# Mutations in a nanobody designed against a 3CxxC-type domain-containing protein

The target is a 3CxxC-type domain-containing protein from Lophotrochozoa.

Target sequence: MIMTNGVHGLSLSPVSPTLSLSPIDLTKCSESELGLFLSQRMELVWHGEFDRLFAQYYPHAWYLVPTFYPPSDRWRVFKDSAKVRFSCQECGHGWTSMKGRVIFWFHLNYTTNSGYVMFKLYGQQCQKCKNGSYEHAMWYPEEVVKVIGNVYNRVGQIFYGFVRPPLRIDRRQGKPRNQHNADLCQACKEGLCKEEWSFS

Starting nanobody, numbered sequentially along the chain: EVQLVESGGGLVQAGGSLRLSCAASGFIFRYYNMGWYRQAPGKQRVVVASILPGGLADYANSVKGRFTISRDNAKNTVYLQMNSLKPEDTAVYYCARLGDMFGPGSISWGQGTQVTVSS

This is the structural model for those sequences.
Amino acid sequence: MIMTNGVHGLSLSPVSPTLSLSPIDLTKCSESELGLFLSQRMELVWHGEFDRLFAQYYPHAWYLVPTFYPPSDRWRVFKDSAKVRFSCQECGHGWTSMKGRVIFWFHLNYTTNSGYVMFKLYGQQCQKCKNGSYEHAMWYPEEVVKVIGNVYNRVGQIFYGFVRPPLRIDRRQGKPRNQHNADLCQACKEGLCKEEWSFS
Amino acid sequence: EVQLVESGGGLVQAGGSLRLSCAASGFIFRYYNMGWYRQAPGKQRVVVASILPGGLADYANSVKGRFTISRDNAKNTVYLQMNSLKPEDTAVYYCARLGDMFGPGSISWGQGTQVTVSS
Repeated sequence: MIMTNGVHGLSLSPVSPTLSLSPIDLTKCSESELGLFLSQRMELVWHGEFDRLFAQYYPHAWYLVPTFYPPSDRWRVFKDSAKVRFSCQECGHGWTSMKGRVIFWFHLNYTTNSGYVMFKLYGQQCQKCKNGSYEHAMWYPEEVVKVIGNVYNRVGQIFYGFVRPPLRIDRRQGKPRNQHNADLCQACKEGLCKEEWSFS
Repeated sequence: EVQLVESGGGLVQAGGSLRLSCAASGFIFRYYNMGWYRQAPGKQRVVVASILPGGLADYANSVKGRFTISRDNAKNTVYLQMNSLKPEDTAVYYCARLGDMFGPGSISWGQGTQVTVSS
């Protein structure tokens, strides 16, 4: 049985990260308090959706952990893309990209009954400034829900017997307003932009 | 702002013990991998130990069996218990938050605490 206390159905603009707040019981917030809280704390959107879905893999305890180094080669890898927004902190130029990149690494330790999903969010350089600095992607809540659902299904396929759906290589969703510039993309510079990113 | 404040360093004789503490604030501590690093004079800063939110720890080979990393998520604190200290353990020890949920990736560092092990 699943208790659905996730952030489904909230229409939120992308938010900048990093507001320190006291712990909050999301099941006790009013709708307006939840909306303001989530607009300021995208970290809780990521963890809330993760916890909602991965509770279904009980009795294994799963943890979502940001990282900037890949773990060992024995971890499984899942690469995904999302619609994200950027805003240059130098010049204020804004752009939307369908190539917001996230990499998940995951592993299940059967001795401890603990699973880990480590992840890294990738940035892009401003096309106007081209200053070598990667701007942070501003994520939409519905894109977070999507990529967490995707990694949840991949974990299910690997460890829990989920059936892998047929490949749909001719299905396209939305085209970016701006063409992806690999010279400005951190994931491409690190050699992580391959055609398999398109399977999301 | 991420703040990491180390304490518990000092002078100790070889074979002795010290316990380092790191108080963390400015982020949701229980979501992050945390670590201890050290930098000896004239050397690069290197990893000593790391610990995942669920408590799984990893250690540099040079300290396995002597050092223990732990965390208290309720107190936003990470610890390093250092036993059987040797002169080569002399270094500045840094607390680190490993990972940056919303940036392109960086380590957040404390200011460090000096550990000196005399012969």

All structures and outcomes here are computed predictions that have not been tested experimentally.

## Design 1: Y32W and P53R

Combining Y32W in CDR1 with P53R in CDR2 ranks far worse than the starting nanobody, which remains the running best. Originally, binder Tyr32 hydrogen-bonds to target Glu43 and lies against target Pro66, while binder Pro53 meets target Val65. Tryptophan removes the hydroxyl, and arginine replaces a compact ring with a long, charged chain. The mutant cannot be placed reliably, so its contacts are unknown.

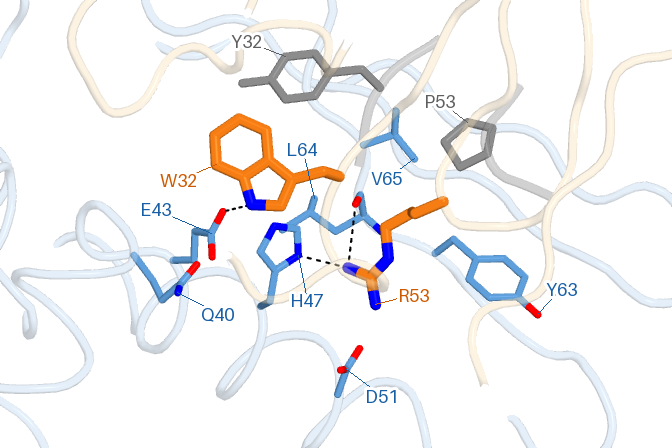
Y32W and P53R, with old side chains in gray, new ones in orange and target residues, including Glu43 and Val65, in blue. Only one of the repeated predictions is pictured each time, with dashes for its possible hydrogen bonds; the text counts only contacts that most of the models share.

## Design 2: Y31R and G54Y

Together, Y31R and G54Y are predicted to impair binding severely. Binder Tyr31 had rested against Glu43 and His47 on a target helix, and binder Gly54 had grazed target Tyr63 and Tyr116. With no dependable complex, either the lost ring or the added bulk could be responsible.

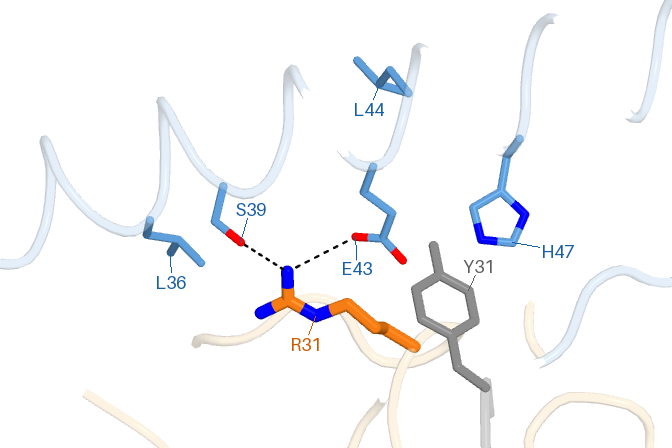
Y31R with target Glu43, Leu44 and His47.

## Design 3: I107W

The CDR3 mutation I107W scores below the running best. Both side chains contact target Phe68, but with tryptophan the nanobody shifts: its Pro53 gains target Tyr63 and its Ile28 loses target Leu44. The large indole may be hard to accommodate without moving the other loops.

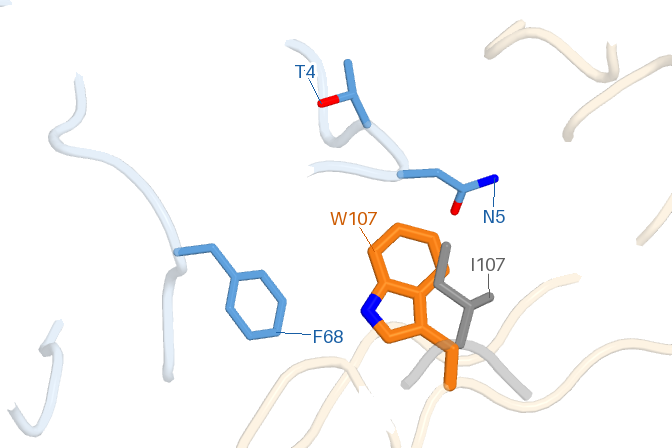
I107W near target Phe68, with the old binder laid onto the new pose.

## Design 4: Y32V and G54A

With Y32V and G54A, the nanobody is expected to be a much weaker binder, and its position on the target is uncertain. Valine cannot supply the tyrosine's hydrogen bond to target Glu43, and alanine restricts the CDR2 backbone more than glycine does. The two effects cannot be separated.

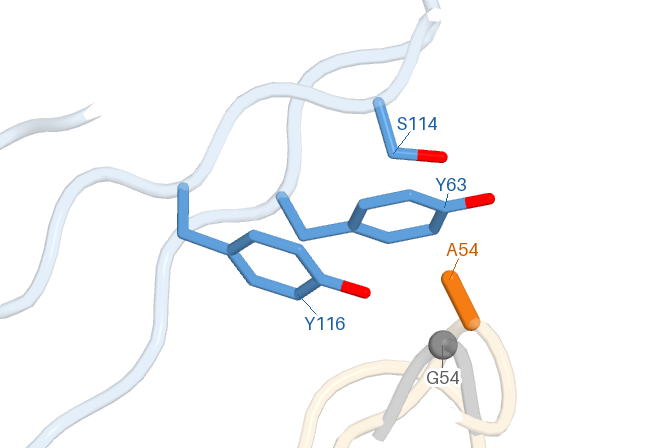
G54A with target Tyr63, Ser114 and Tyr116.

## Design 5: P53M

P53M is expected to hurt. Where proline met only target Val65, methionine also reaches His47, Tyr63 and Leu64. The nanobody moves, and its Leu56 gains a backbone hydrogen bond to target Tyr116, but binder Tyr31 loses target Glu43 and binder Leu52 loses target Met118. These losses, or the loss of proline's rigidity, may outweigh the longer reach.

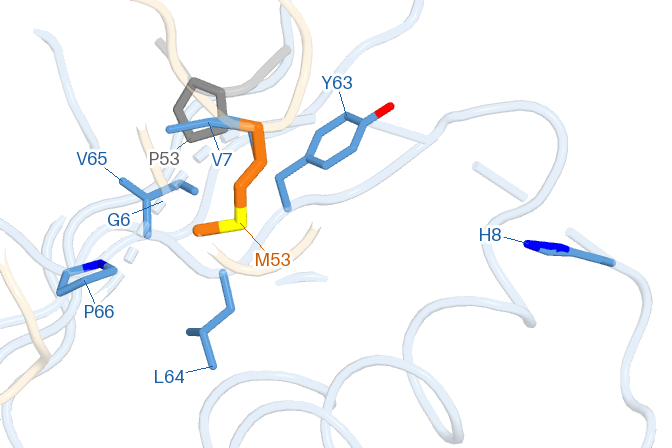
P53M with target Tyr63, Leu64 and Val65.

## Design 6: G103P

G103P in CDR3 is predicted to improve binding greatly and becomes the running best. Glycine only brushed target Leu121 and His136, whereas proline sits against His136. In CDR2, Leu52 gains target Val65 and Trp75, and Pro53 gains target Tyr63, although binder Ile28 leaves target Leu44. Proline plausibly offers a nonpolar surface while holding CDR3 in a shape that suits the site.

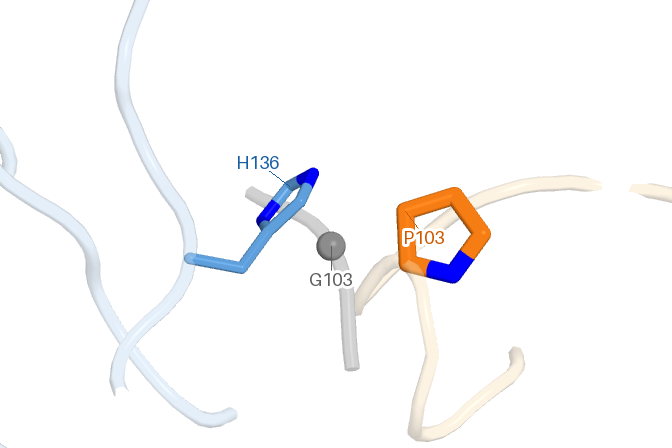
G103P with target His136.

## Design 7: G99V and F102Q

Adding G99V and F102Q gives a design that scores far below the running best. Valine presses against target Pro66, Thr67 and Phe68, which glycine had only skimmed. Glutamine keeps the phenylalanine's contact with target Ser39 but not with hydrophobic Met42. The binder shifts, and its Leu52 loses target Val65, Trp75 and Met118, suggesting that changes in CDR3 can unseat CDR2.

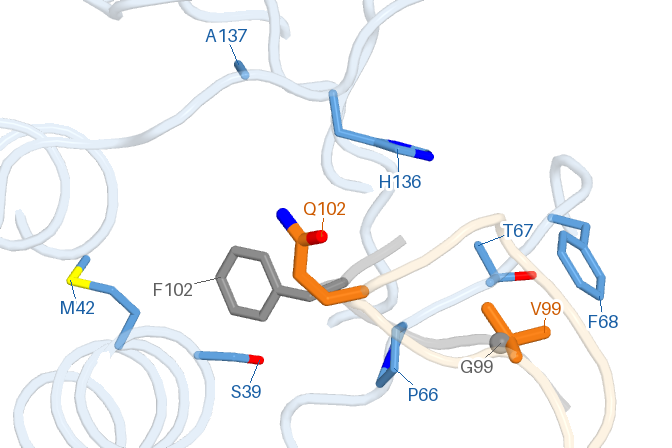
G99V and F102Q with target Ser39, Met42, Pro66, Thr67 and Phe68.

## Design 8: G54R

On its own, G54R ranks far worse. In the running best, Gly54 makes a backbone hydrogen bond to target Tyr116. Arginine keeps it and lies against target Tyr63 and Tyr116, but its neighbors pay: Gly55 loses its backbone hydrogen bond to Tyr116, Leu52 loses target Val65, and Pro53 loses target Tyr63. A side chain here seems to disturb the fit of the whole turn.

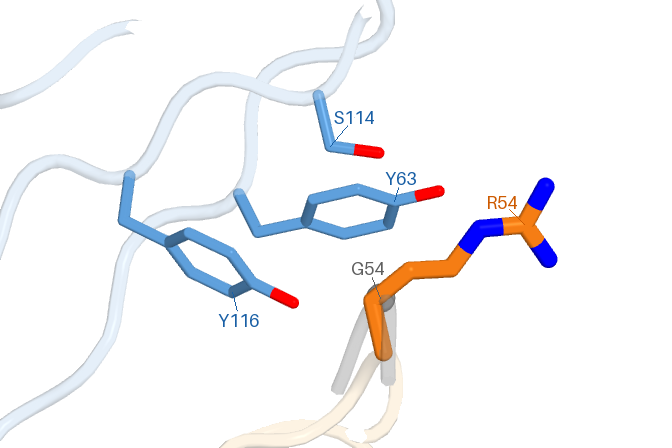
G54R with target Tyr63, Ser114 and Tyr116.

## Design 9: Y32F and P53L

The pair Y32F and P53L is expected to hurt considerably. Lacking the hydroxyl, phenylalanine loses the hydrogen bond to target Glu43 and hardly reaches that residue. Leucine retains proline's contacts with target Tyr63 and Val65. In the altered pose, binder Asp100 comes close to target Glu43, so repulsion between like charges may add to the cost.

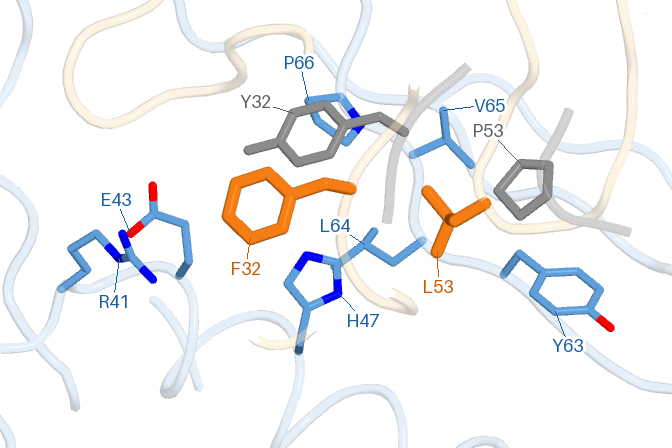
Y32F and P53L with target Glu43, Tyr63, Val65 and Pro66.

## Design 10: I107V

I107V ranks about level with the running best and is not carried forward. Valine contacts target Phe68 as isoleucine does, so the extra carbon appears dispensable.

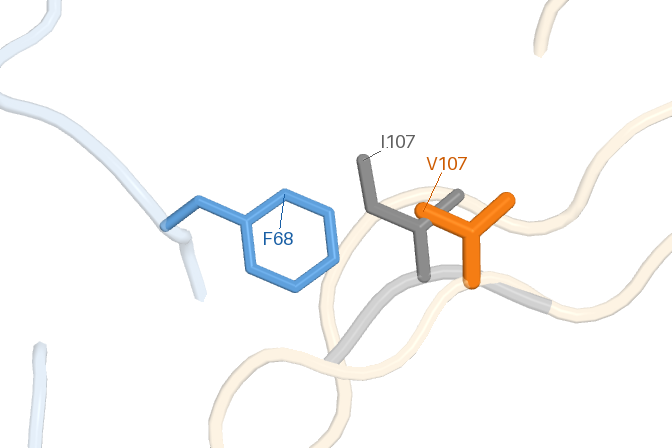
I107V with target Phe68.

## Design 11: Y31F and P104V

The design with Y31F and P104V is expected to be a stronger binder, and both mutations join G103P in the running best. Phenylalanine keeps target Glu43 and His47 and adds Leu44, a suitable partner for a nonpolar ring. Valine meets target Tyr134, where proline met Leu121 and His136.

Elsewhere, binder Ile28, Asp100 and Met101 gain target Leu44, Phe68 and Leu121, respectively. Binder Leu52 gives up target Trp75, and binder Phe102 leaves target Ser39 and Met42. Neither mutation can be credited alone.

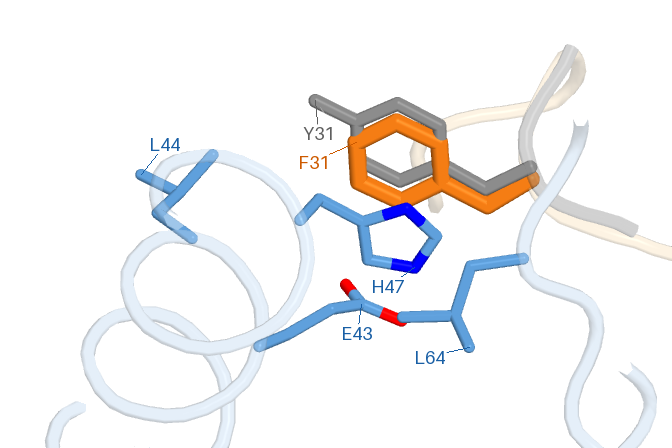
Y31F with target Glu43, Leu44 and His47.

## Design 12: G54M

G54M scores far below the new running best. Glycine had formed a backbone hydrogen bond to target Tyr116, but no trustworthy arrangement emerges with methionine. Since methionine is neutral, charge alone is unlikely to explain this position's intolerance.

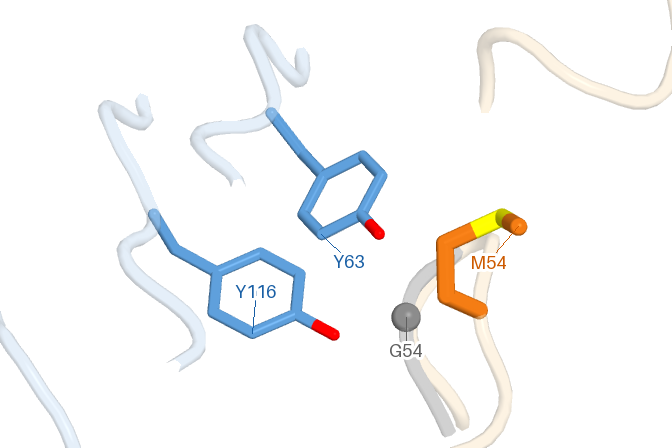
G54M with target Tyr63 and Tyr116.

## Design 13: F31M and L52V

F31M with L52V is predicted to impair binding sharply. Binder Phe31 had covered target Glu43, Leu44 and His47, while binder Leu52 had bridged target Val65, Tyr116 and Met118. Methionine lacks the flat ring and valine is shorter than leucine, so both patches may suffer, though the complex is too uncertain to tell.

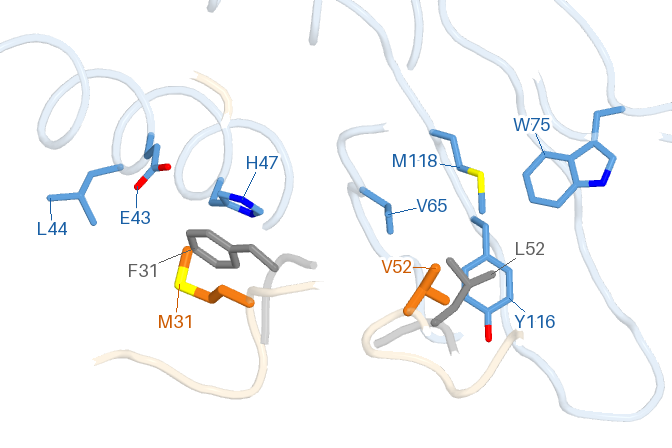
F31M and L52V with target Glu43, Leu44, His47, Val65, Tyr116 and Met118.

## Design 14: N33L and M101H

Introducing N33L and M101H makes the design rank worse. Binder position 33 stays at the fringe of the interface. Histidine keeps methionine's contacts with target Glu43, Trp46, Pro66 and Phe119 and hydrogen-bonds to target His47, but loses Leu121 and the backbone hydrogen bond to His136. The binder shifts, and its Ile28 and Phe31 both leave target Leu44. Flexible methionine may suit this largely hydrophobic pocket better than a polar ring, although that mutation is not isolated.

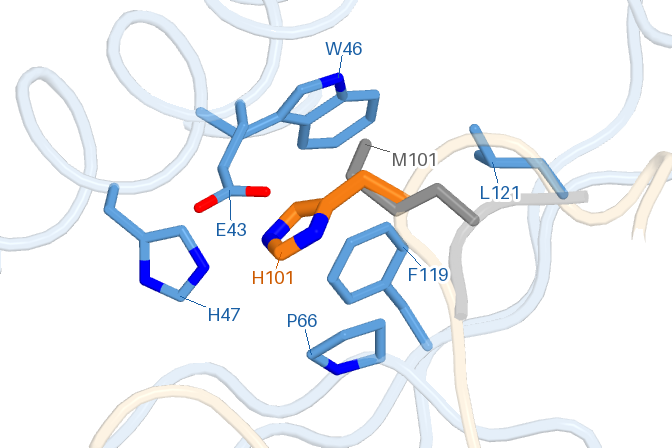
M101H with target Glu43, Trp46, His47, Pro66, Phe119 and Leu121.

## Design 15: L52I

The L52I nanobody is expected to be a far weaker binder. Isoleucine retains target Val65 and Tyr116 but misses Met118. As the pose changes, binder Phe102 gains target Met42 and Glu43, while binder Ile28 loses target Leu44 and binder Phe31 loses both Glu43 and Leu44. Because the two side chains are isomers, the position of the branch probably matters.

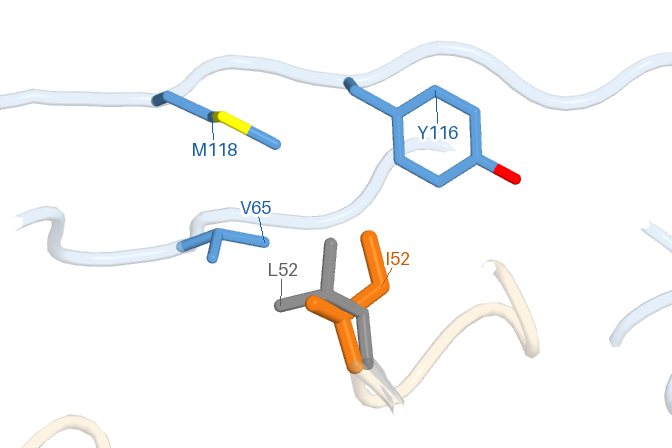
L52I with target Val65, Tyr116 and Met118, the old binder laid onto the new pose.

## Design 16: G54I

G54I ranks far worse than the running best. A bulky, β-branched residue replaces the glycine that hydrogen-bonds to target Tyr116, and no reliable binding mode is found. This again suggests that the turn needs glycine's small size or backbone freedom.

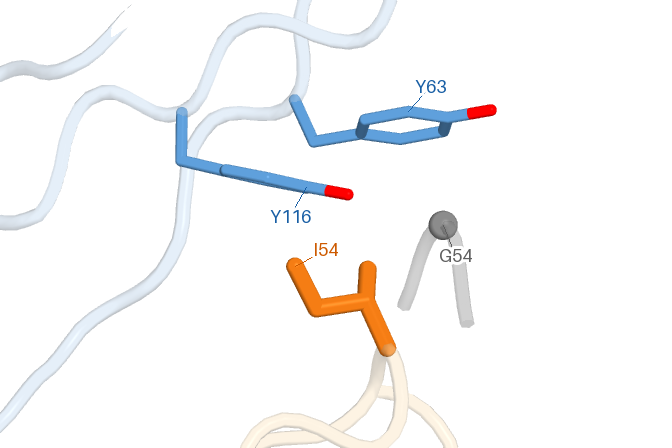
G54I with target Tyr63 and Tyr116.

## The overall best: Y31F, G103P and P104V

Design 11 is the overall best. It ranks far better than the starting nanobody, and its interface is predicted with confidence.

Final sequence: EVQLVESGGGLVQAGGSLRLSCAASGFIFRFYNMGWYRQAPGKQRVVVASILPGGLADYANSVKGRFTISRDNAKNTVYLQMNSLKPEDTAVYYCARLGDMFPVGSISWGQGTQVTVSS

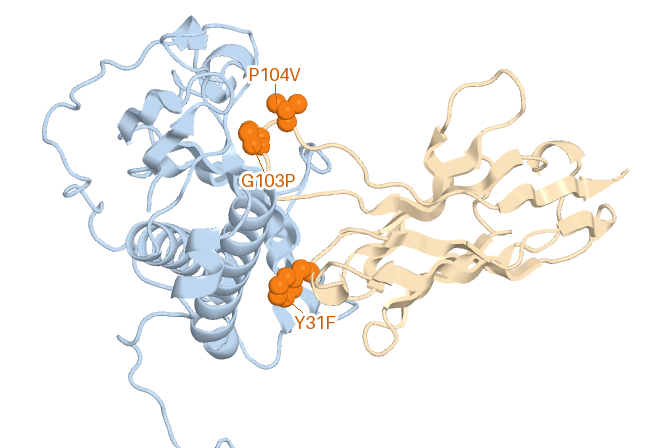
The final complex, with the target in pale blue, the binder in pale orange and side chains that differ from the start as orange spheres.

## What the predictions favor

In CDR1, the predictions favor Ile28 and an aromatic residue at position 31 against the target helix bearing Glu43, Leu44 and His47. Binder Tyr32 supplies a hydrogen bond to Glu43. Every design replacing it fares far worse, though each carries a second mutation.

In CDR2, they favor a close fit to the target strands: leucine at 52 for Val65, Tyr116 and Met118, proline at 53 for Tyr63 and Val65, and glycines at 54 and 55 making backbone hydrogen bonds to Tyr116.

In CDR3, they favor Met101 in the pocket around target Trp46 and Phe119, and a rigid proline at 103 beside target His136, the only mutation that helps in isolation. Valine at 104 meets target Tyr134, and either isoleucine or valine at 107 suits target Phe68.

The changes to avoid are a side chain at binder position 54, β-branching at 52, longer residues at 53 and tryptophan at 107. Extra contacts at one position are not expected to help when they pull the other loops away from the target.